# Recognizing the strands of an autotransporter repeat protein

An exposed beta strand poses a particular chemical problem. Its backbone offers hydrogen bonds that water already satisfies, so a partner must replace them in register while fitting the neighboring side chains. Here the target is an autotransporter-associated beta strand repeat-containing protein from Methylobacterium, possibly a single domain of it, and the binder is a 72-residue miniprotein. All structures and binding outcomes below are computed predictions, not assay results.

Target sequence: LAGGTLSVARDANLGAARGPLAFDGGTLQVTGTAFTATTRPITWSQNGGGLDIADPANTFTLAQALSGPGSLTKLGPGTLTLAGTNTYTGPTTLAAGTLLARGGQAIGDLSAVTVAAGATLALADSETVGSLAGQGRVALGAAR

Starting binder sequence: DSDNEPLVDLRVPAREIALDGRTLRFVRPSGRAVDADSDDVVRLRLDRDRREAVLRMSPDAAAALRRRLAAN

Backbone model:
Amino acid sequence: LAGGTLSVARDANLGAARGPLAFDGGTLQVTGTAFTATTRPITWSQNGGGLDIADPANTFTLAQALSGPGSLTKLGPGTLTLAGTNTYTGPTTLAAGTLLARGGQAIGDLSAVTVAAGATLALADSETVGSLAGQGRVALGAAR
Amino acid sequence: DSDNEPLVDLRVPAREIALDGRTLRFVRPSGRAVDADSDDVVRLRLDRDRREAVLRMSPDAAAALRRRLAAN
Repeated sequence: LAGGTLSVARDANLGAARGPLAFDGGTLQVTGTAFTATTRPITWSQNGGGLDIADPANTFTLAQALSGPGSLTKLGPGTLTLAGTNTYTGPTTLAAGTLLARGGQAIGDLSAVTVAAGATLALADSETVGSLAGQGRVALGAAR
Repeated sequence: DSDNEPLVDLRVPAREIALDGRTLRFVRPSGRAVDADSDDVVRLRLDRDRREAVLRMSPDAAAALRRRLAAN
């Protein structure tokens, strides 16, 4: 759904098991700490998508490959881990909390990364990015 | 010719990069910092293992930053 936010606390709230999760400009908000990953196929459109990890104690992991010209927006005080081989070229915006990049290709090599005040881009592995801007920070050490 | 200005890579020690608009503040393992203008940087490789940022930039911008690194 473009522009809207879907808020869930459990994978089952997204409907039938293994049903695809499509992002076309919308945001998935994960509440609580029980939902930490999904194995659903993910569709990433040219409009991109957002992940809002609402609980500061939660770490939500996306291991699916994200591709195409769309953007990625991370919201919420929790942690989003990107562990896929991601080739998306649109901008990456960290509005709050932490984005943990794992695997060496978690952020598109040409992506313009903006890190807002109070947000952190943390590296579990080396990464290439197109640019860095914002008011936040990038941690090259261990995230924890 | 379209490629008459080669880019160079400059390694900058950093355990952390603090961002302030277009300013990139590379905080060294020692705690001392050096600033670069993000507009000077064509691409960044963030080398977690070495605690370095590898900045692709023009030779002139790299030379200026290298001088600031040596002074700091």

Residues numbered above 100 belong to the target, and the others to the binder. The binder's second strand pairs with the target backbone between Gly134 and Leu140, and its fifth strand pairs between Ser126 and Val129. Each design is compared with the parent sequence, the best found up to that point.

## 1. E16Q and L46Y

With E16Q and L46Y, predicted affinity is essentially unaltered. In the binder's second strand, Gln16 gives up the salt bridge that glutamate makes with target Arg137. In the fifth, Tyr46 keeps leucine's contact with target Leu123, reaches Leu140 and hydrogen-bonds to the Gly141 backbone, while binder Arg48 loses Leu123. Gains and losses may cancel, or each may matter little. The parent stays.

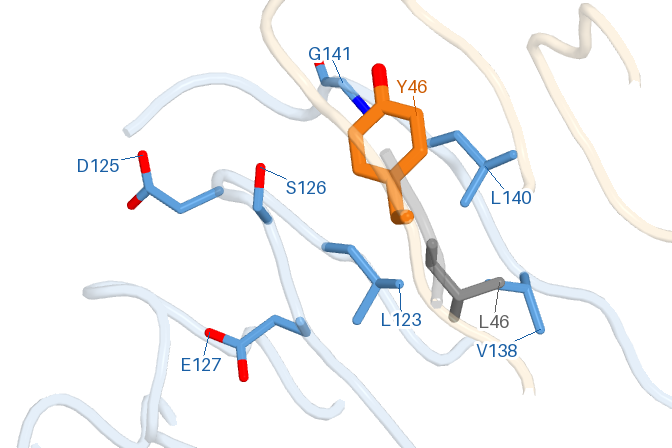
L46Y with target Leu123, Leu140 and Gly141, showing the old side chain in gray, the new in orange and target residues in blue. The close-ups each come from a single predicted structure, whose polar contacts are dashed; some don't hold up in repeat predictions, and the text doesn't count them.

## 2. E16M and R43D

The E16M, R43D variant is predicted to bind less tightly than the parent sequence. Met16 rests against target Arg137 but cannot pair with its charge. Asp43, in the fifth strand, is shorter than arginine and opposite in charge, and loses its contact with target Thr128. This design alone cannot apportion the cost.

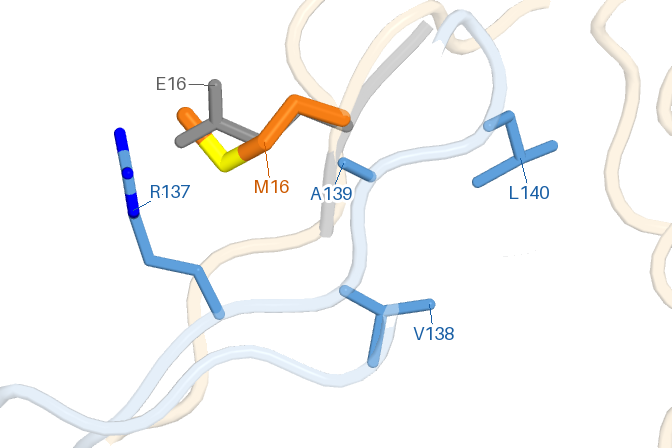
E16M beside target Arg137, Val138, Ala139 and Leu140.

## 3. R43E

Under R43E, modelled binding is far worse. Glu43 still lies against target Thr128, and binder Leu44 loses its contact with Ser131, a small difference for so large a decline. Charge reversal is a plausible cause, since the target's Asp109 is nearby, although Arg43 makes no salt bridge in the model.

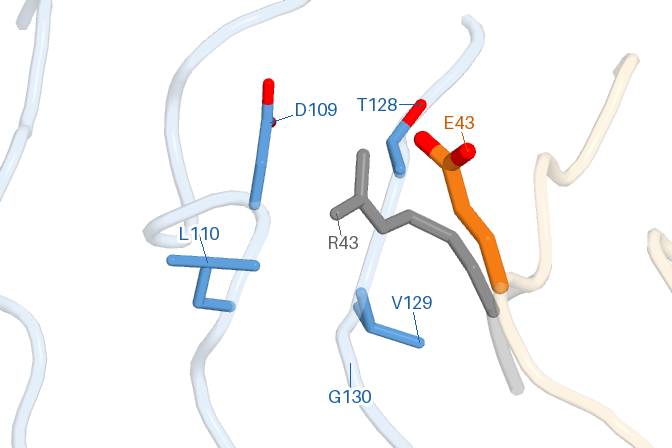
R43E with target Asp109, Thr128 and Val129.

## 4. R48Q and R51L

If R48Q and R51L are applied, binding is expected to fall sharply, and no reliable arrangement of the complex emerges. In the parent, the binder's loop residue Arg48 lies across target Leu123, Ala124, Asp125 and Ala142, hydrogen-bonding to the backbone of the first two. Arg51, in the sixth strand, only grazes the target. Losing the reach and hydrogen-bond donors of Arg48 is the likelier cause, but neither change is tested alone.

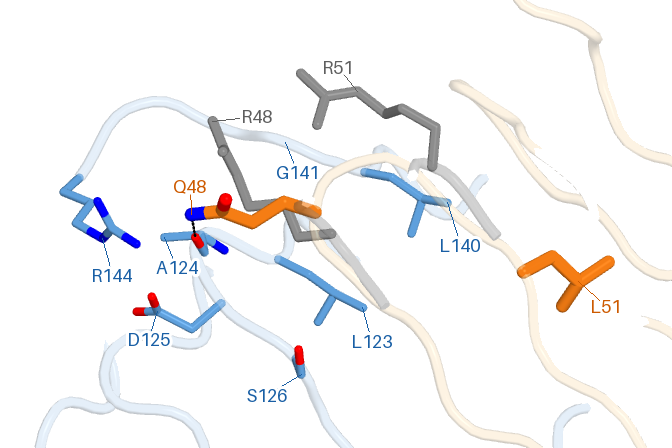
R48Q and R51L with target Leu123 through Ser126, Leu140, Gly141 and Arg144.

## 5. S38L and R45E

Predicted affinity is compromised by S38L with R45E. Both binder positions, one in a loop and one in the fifth strand, are marginal to the interface before and after. Glu45 brings a negative charge near target Glu127, which may be unfavorable. Contacts also shift elsewhere, with binder Leu24 leaving target Leu132 and Arg43 leaving Thr128, so the cause is uncertain.

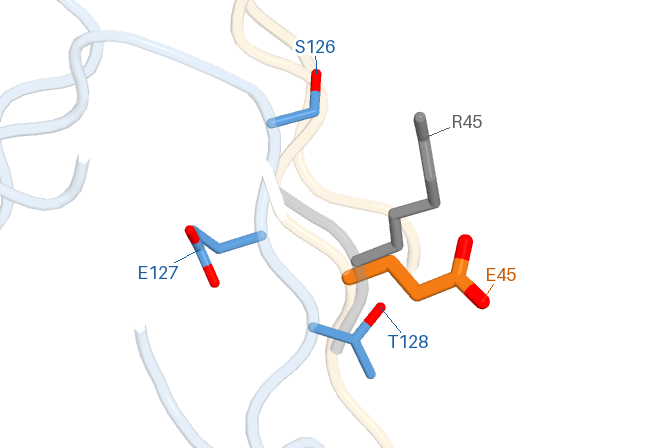
R45E opposite target Ser126, Glu127 and Thr128.

## 6. G21V and D47S

The G21V, D47S variant is predicted to bind far less tightly than the parent, and cannot be placed on the target with confidence. Binder Gly21, in the loop after the second strand, makes a backbone hydrogen bond with target Gly134, whereas Asp47, in the fifth strand, only skims the surface. Branched valine may resist a loop conformation that glycine adopts easily, though D47S could contribute.

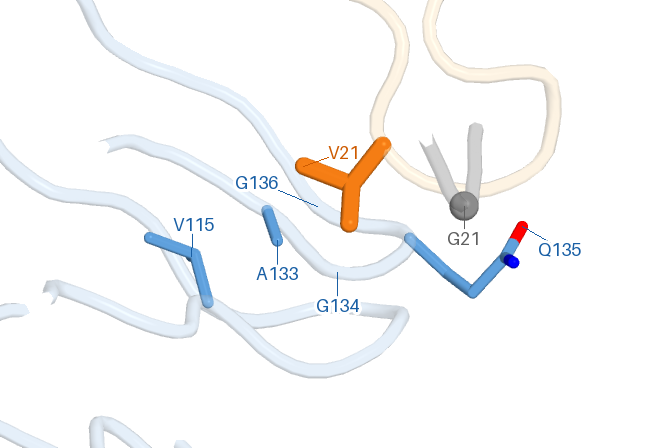
G21V laid onto the parent's pose, near target Val115 and Ala133 through Gly136.

## 7. G21H and R43I

Under G21H and R43I, computed binding is worse. His21 preserves the backbone bond to target Gly134, so that bond does not strictly require glycine. Ile43 lacks arginine's charge and length and only brushes target Thr128. The decline fits a preference for arginine here, without clearing histidine of a share.

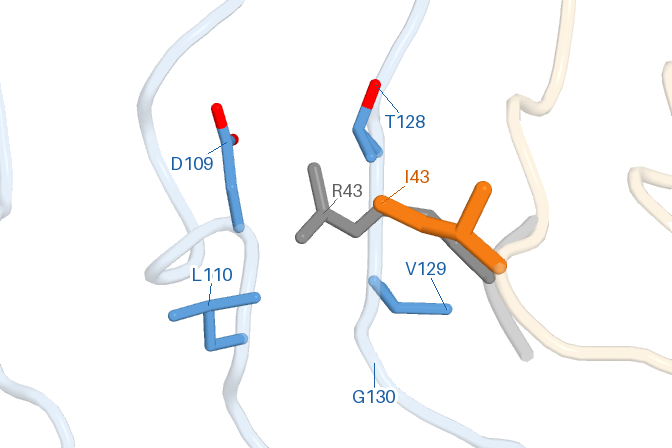
R43I with target Asp109, Thr128 and Val129.

## 8. D47E

With D47E applied, binding is expected to stay flat. The longer acid remains as peripheral to target Ser126 and Leu140 as the shorter one. Binder Leu46 loses its hydrogen bond to Ser126, while Arg48 gains one to the Ala143 backbone. The parent is retained.

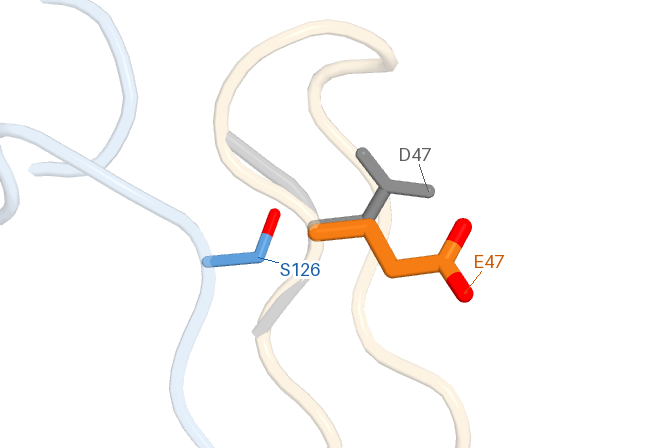
D47E beside target Ser126.

## 9. L44P and R51K

L44P with R51K leaves predicted affinity about where it was. Proline lacks an amide hydrogen and usually disrupts strands, yet binder Pro44 keeps a backbone bond with target Val129, presumably through its carbonyl. It loses leucine's contacts with Ser131 and Leu132. Possibly in compensation, binder Leu46 reaches Leu132, Arg43 bonds to the Gly130 backbone, and Lys51 settles against Leu140 and Gly141. Neither change is kept.

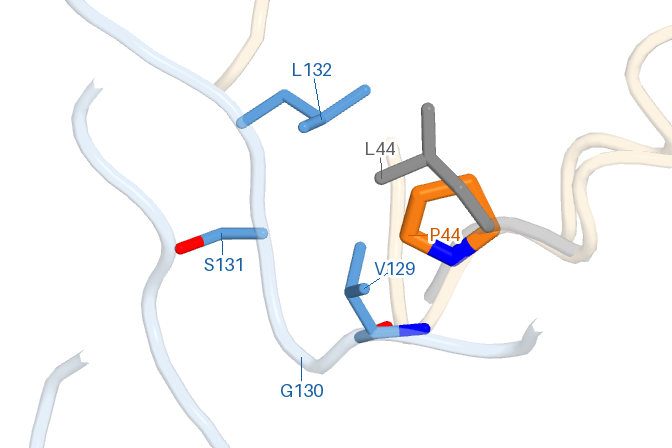
L44P with target Val129, Gly130, Ser131 and Leu132.

## 10. E16Y

The E16Y variant is predicted to bind about as tightly as the parent sequence. Tyr16 lies against target Arg137 without the salt bridge, which therefore seems dispensable, perhaps because exposed ion pairs compete with water. This also points toward R43D as the costlier change in design 2. The parent stands.

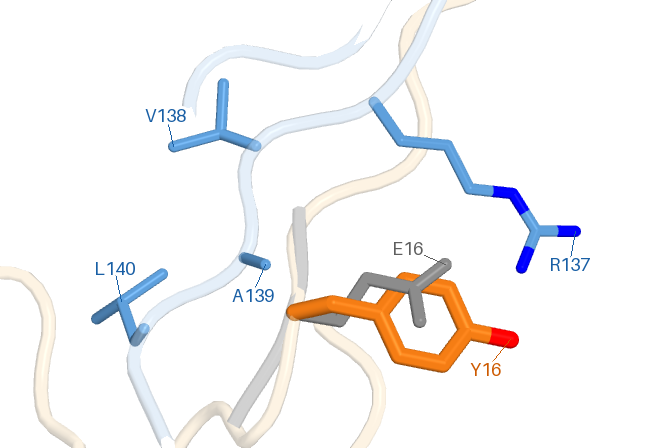
E16Y beside target Arg137, Val138, Ala139 and Leu140.

## 11. L19H

Under L19H, modelled binding is far worse. Leu19, in the binder's second strand, nestles against target Val115 and Ala133 through Gly136. Histidine keeps Ala133 and Gly134 and bonds to the Gly134 backbone, but the backbone pairing of binder residues 19 to 21 is lost. A flat, polar ring apparently fits this nonpolar recess poorly and displaces the strand's end.

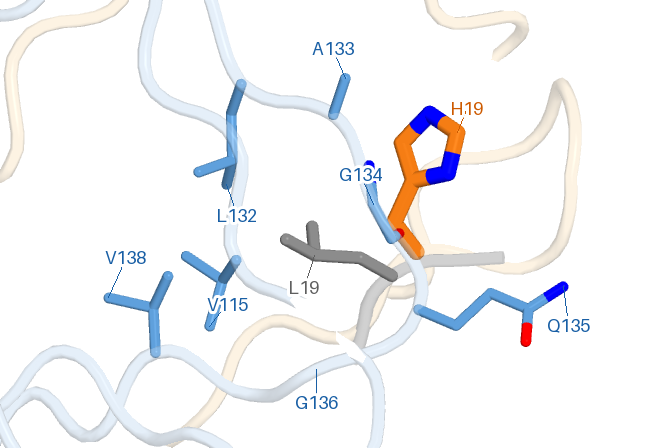
L19H with target Val115, Leu132 through Gly136, and Val138.

## 12. L19D

If L19D is applied, binding is expected to drop steeply, and the model finds no dependable bound position. Aspartate would place a charge against target Val115 and the neighboring backbone, where shedding its water should be costly. Together with histidine, it suggests that binder position 19 needs a nonpolar side chain.

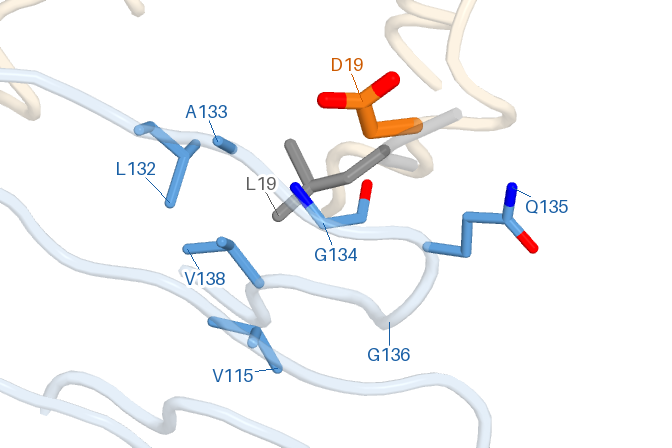
L19D with target Val115, Leu132 through Gly136, and Val138.

## 13. R45Y

Predicted affinity is improved by R45Y. Where binder Arg45 only skims target Ser126, Glu127 and Thr128, tyrosine lies against them. A broad, rigid ring that favors strand geometry plausibly covers this surface better than flexible arginine or glutamate. Binder Arg48 also shifts toward target Leu140 and Gly141. This design becomes the parent sequence.

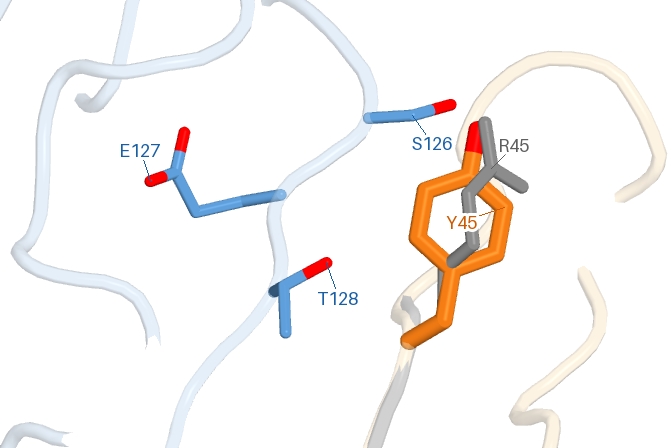
R45Y opposite target Ser126, Glu127 and Thr128.

## 14. L46M and N72D

The L46M, N72D variant is predicted to bind far less tightly than the new parent. Binder Met46 retains target Leu123 and adds side-chain contact with Glu127 and Val129, while the terminal residue 72 has no lasting target contact in either form. Binder Asp49 loses a salt bridge with target Arg144, but the contacts do not clearly explain so large a decline.

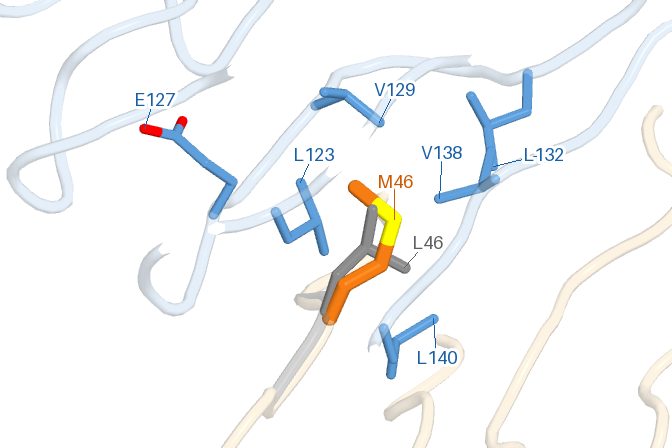
L46M among target Leu123, Glu127, Val129, Leu132, Val138 and Leu140.

## 15. Y45F

Under Y45F, computed binding is practically unaffected. Phenylalanine covers target Ser126, Glu127 and Thr128 as tyrosine does, which suggests that the ring supplies the benefit and the hydroxyl adds little. Tyr45 remains in the parent.

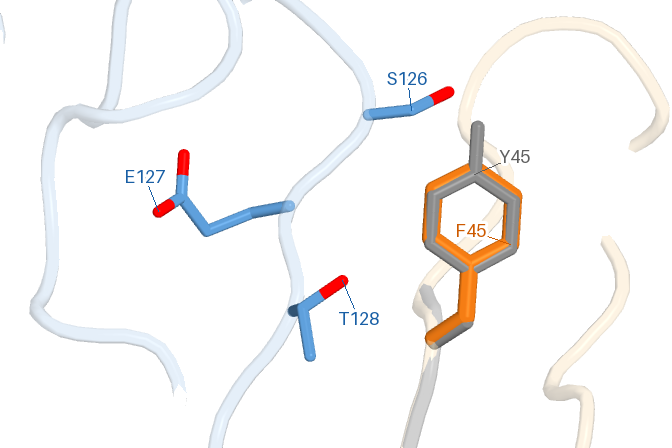
Y45F opposite target Ser126, Glu127 and Thr128.

## 16. D1Q and V42T

With D1Q and V42T applied, binding is expected to rise. The binder's first residue makes no persistent target contact as either aspartate or glutamine. Thr42, in the fifth strand, adds a hydroxyl within valine's shape and likewise only grazes target Gly130. The contacts do not explain the gain, and neither change is isolated. Both are carried forward.

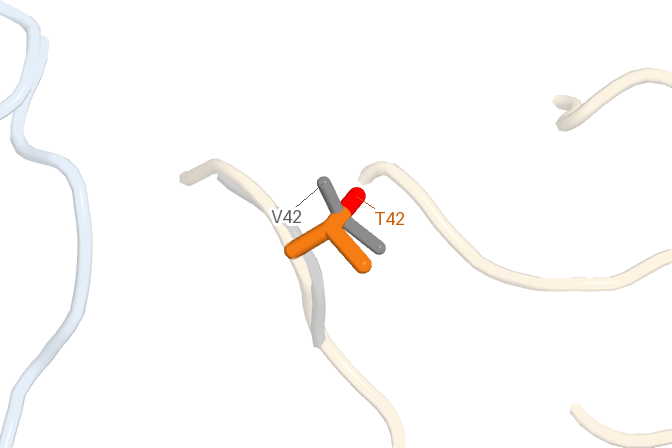
V42T, with no target residue close enough to be drawn.

## What the target asks of a binder

The best design combines D1Q, V42T and R45Y. It is predicted to bind far better than the starting sequence, with a confidently modelled interface.

Final binder sequence: QSDNEPLVDLRVPAREIALDGRTLRFVRPSGRAVDADSDDVTRLYLDRDRREAVLRMSPDAAAALRRRLAAN

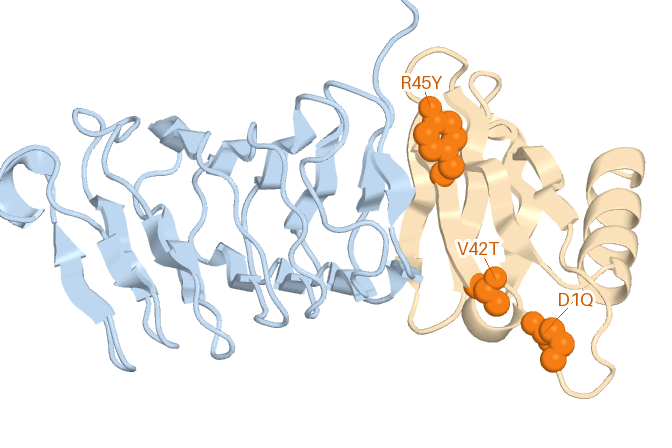
The final complex, with the target in pale blue, the binder in pale orange and side chains that differ from the start as orange spheres.

The predictions favor two paired strands supported by nonpolar side chains. In one, binder Arg15, Ile17, Leu19 and Asp20, followed by loop residue Gly21, bond to the target backbone from Leu140 to Gly134, with leucine at 19 filling the recess by Val115. In the other, Leu44 and Leu46 pair with target Val129 and Glu127 and cover Leu132 and Leu123. Between them, position 45 favors an aromatic ring. Arginine is preferred at 43 and probably at 48, where it reaches the target's backbone.

The predictions disfavor polar or charged side chains at binder position 19 and acids at 43. Glutamate at 45, replacements for Gly21 and methionine at 46 are also suspect, though each appears only alongside another change. Position 16 tolerates losing its salt bridge, and position 47 accepts either acid.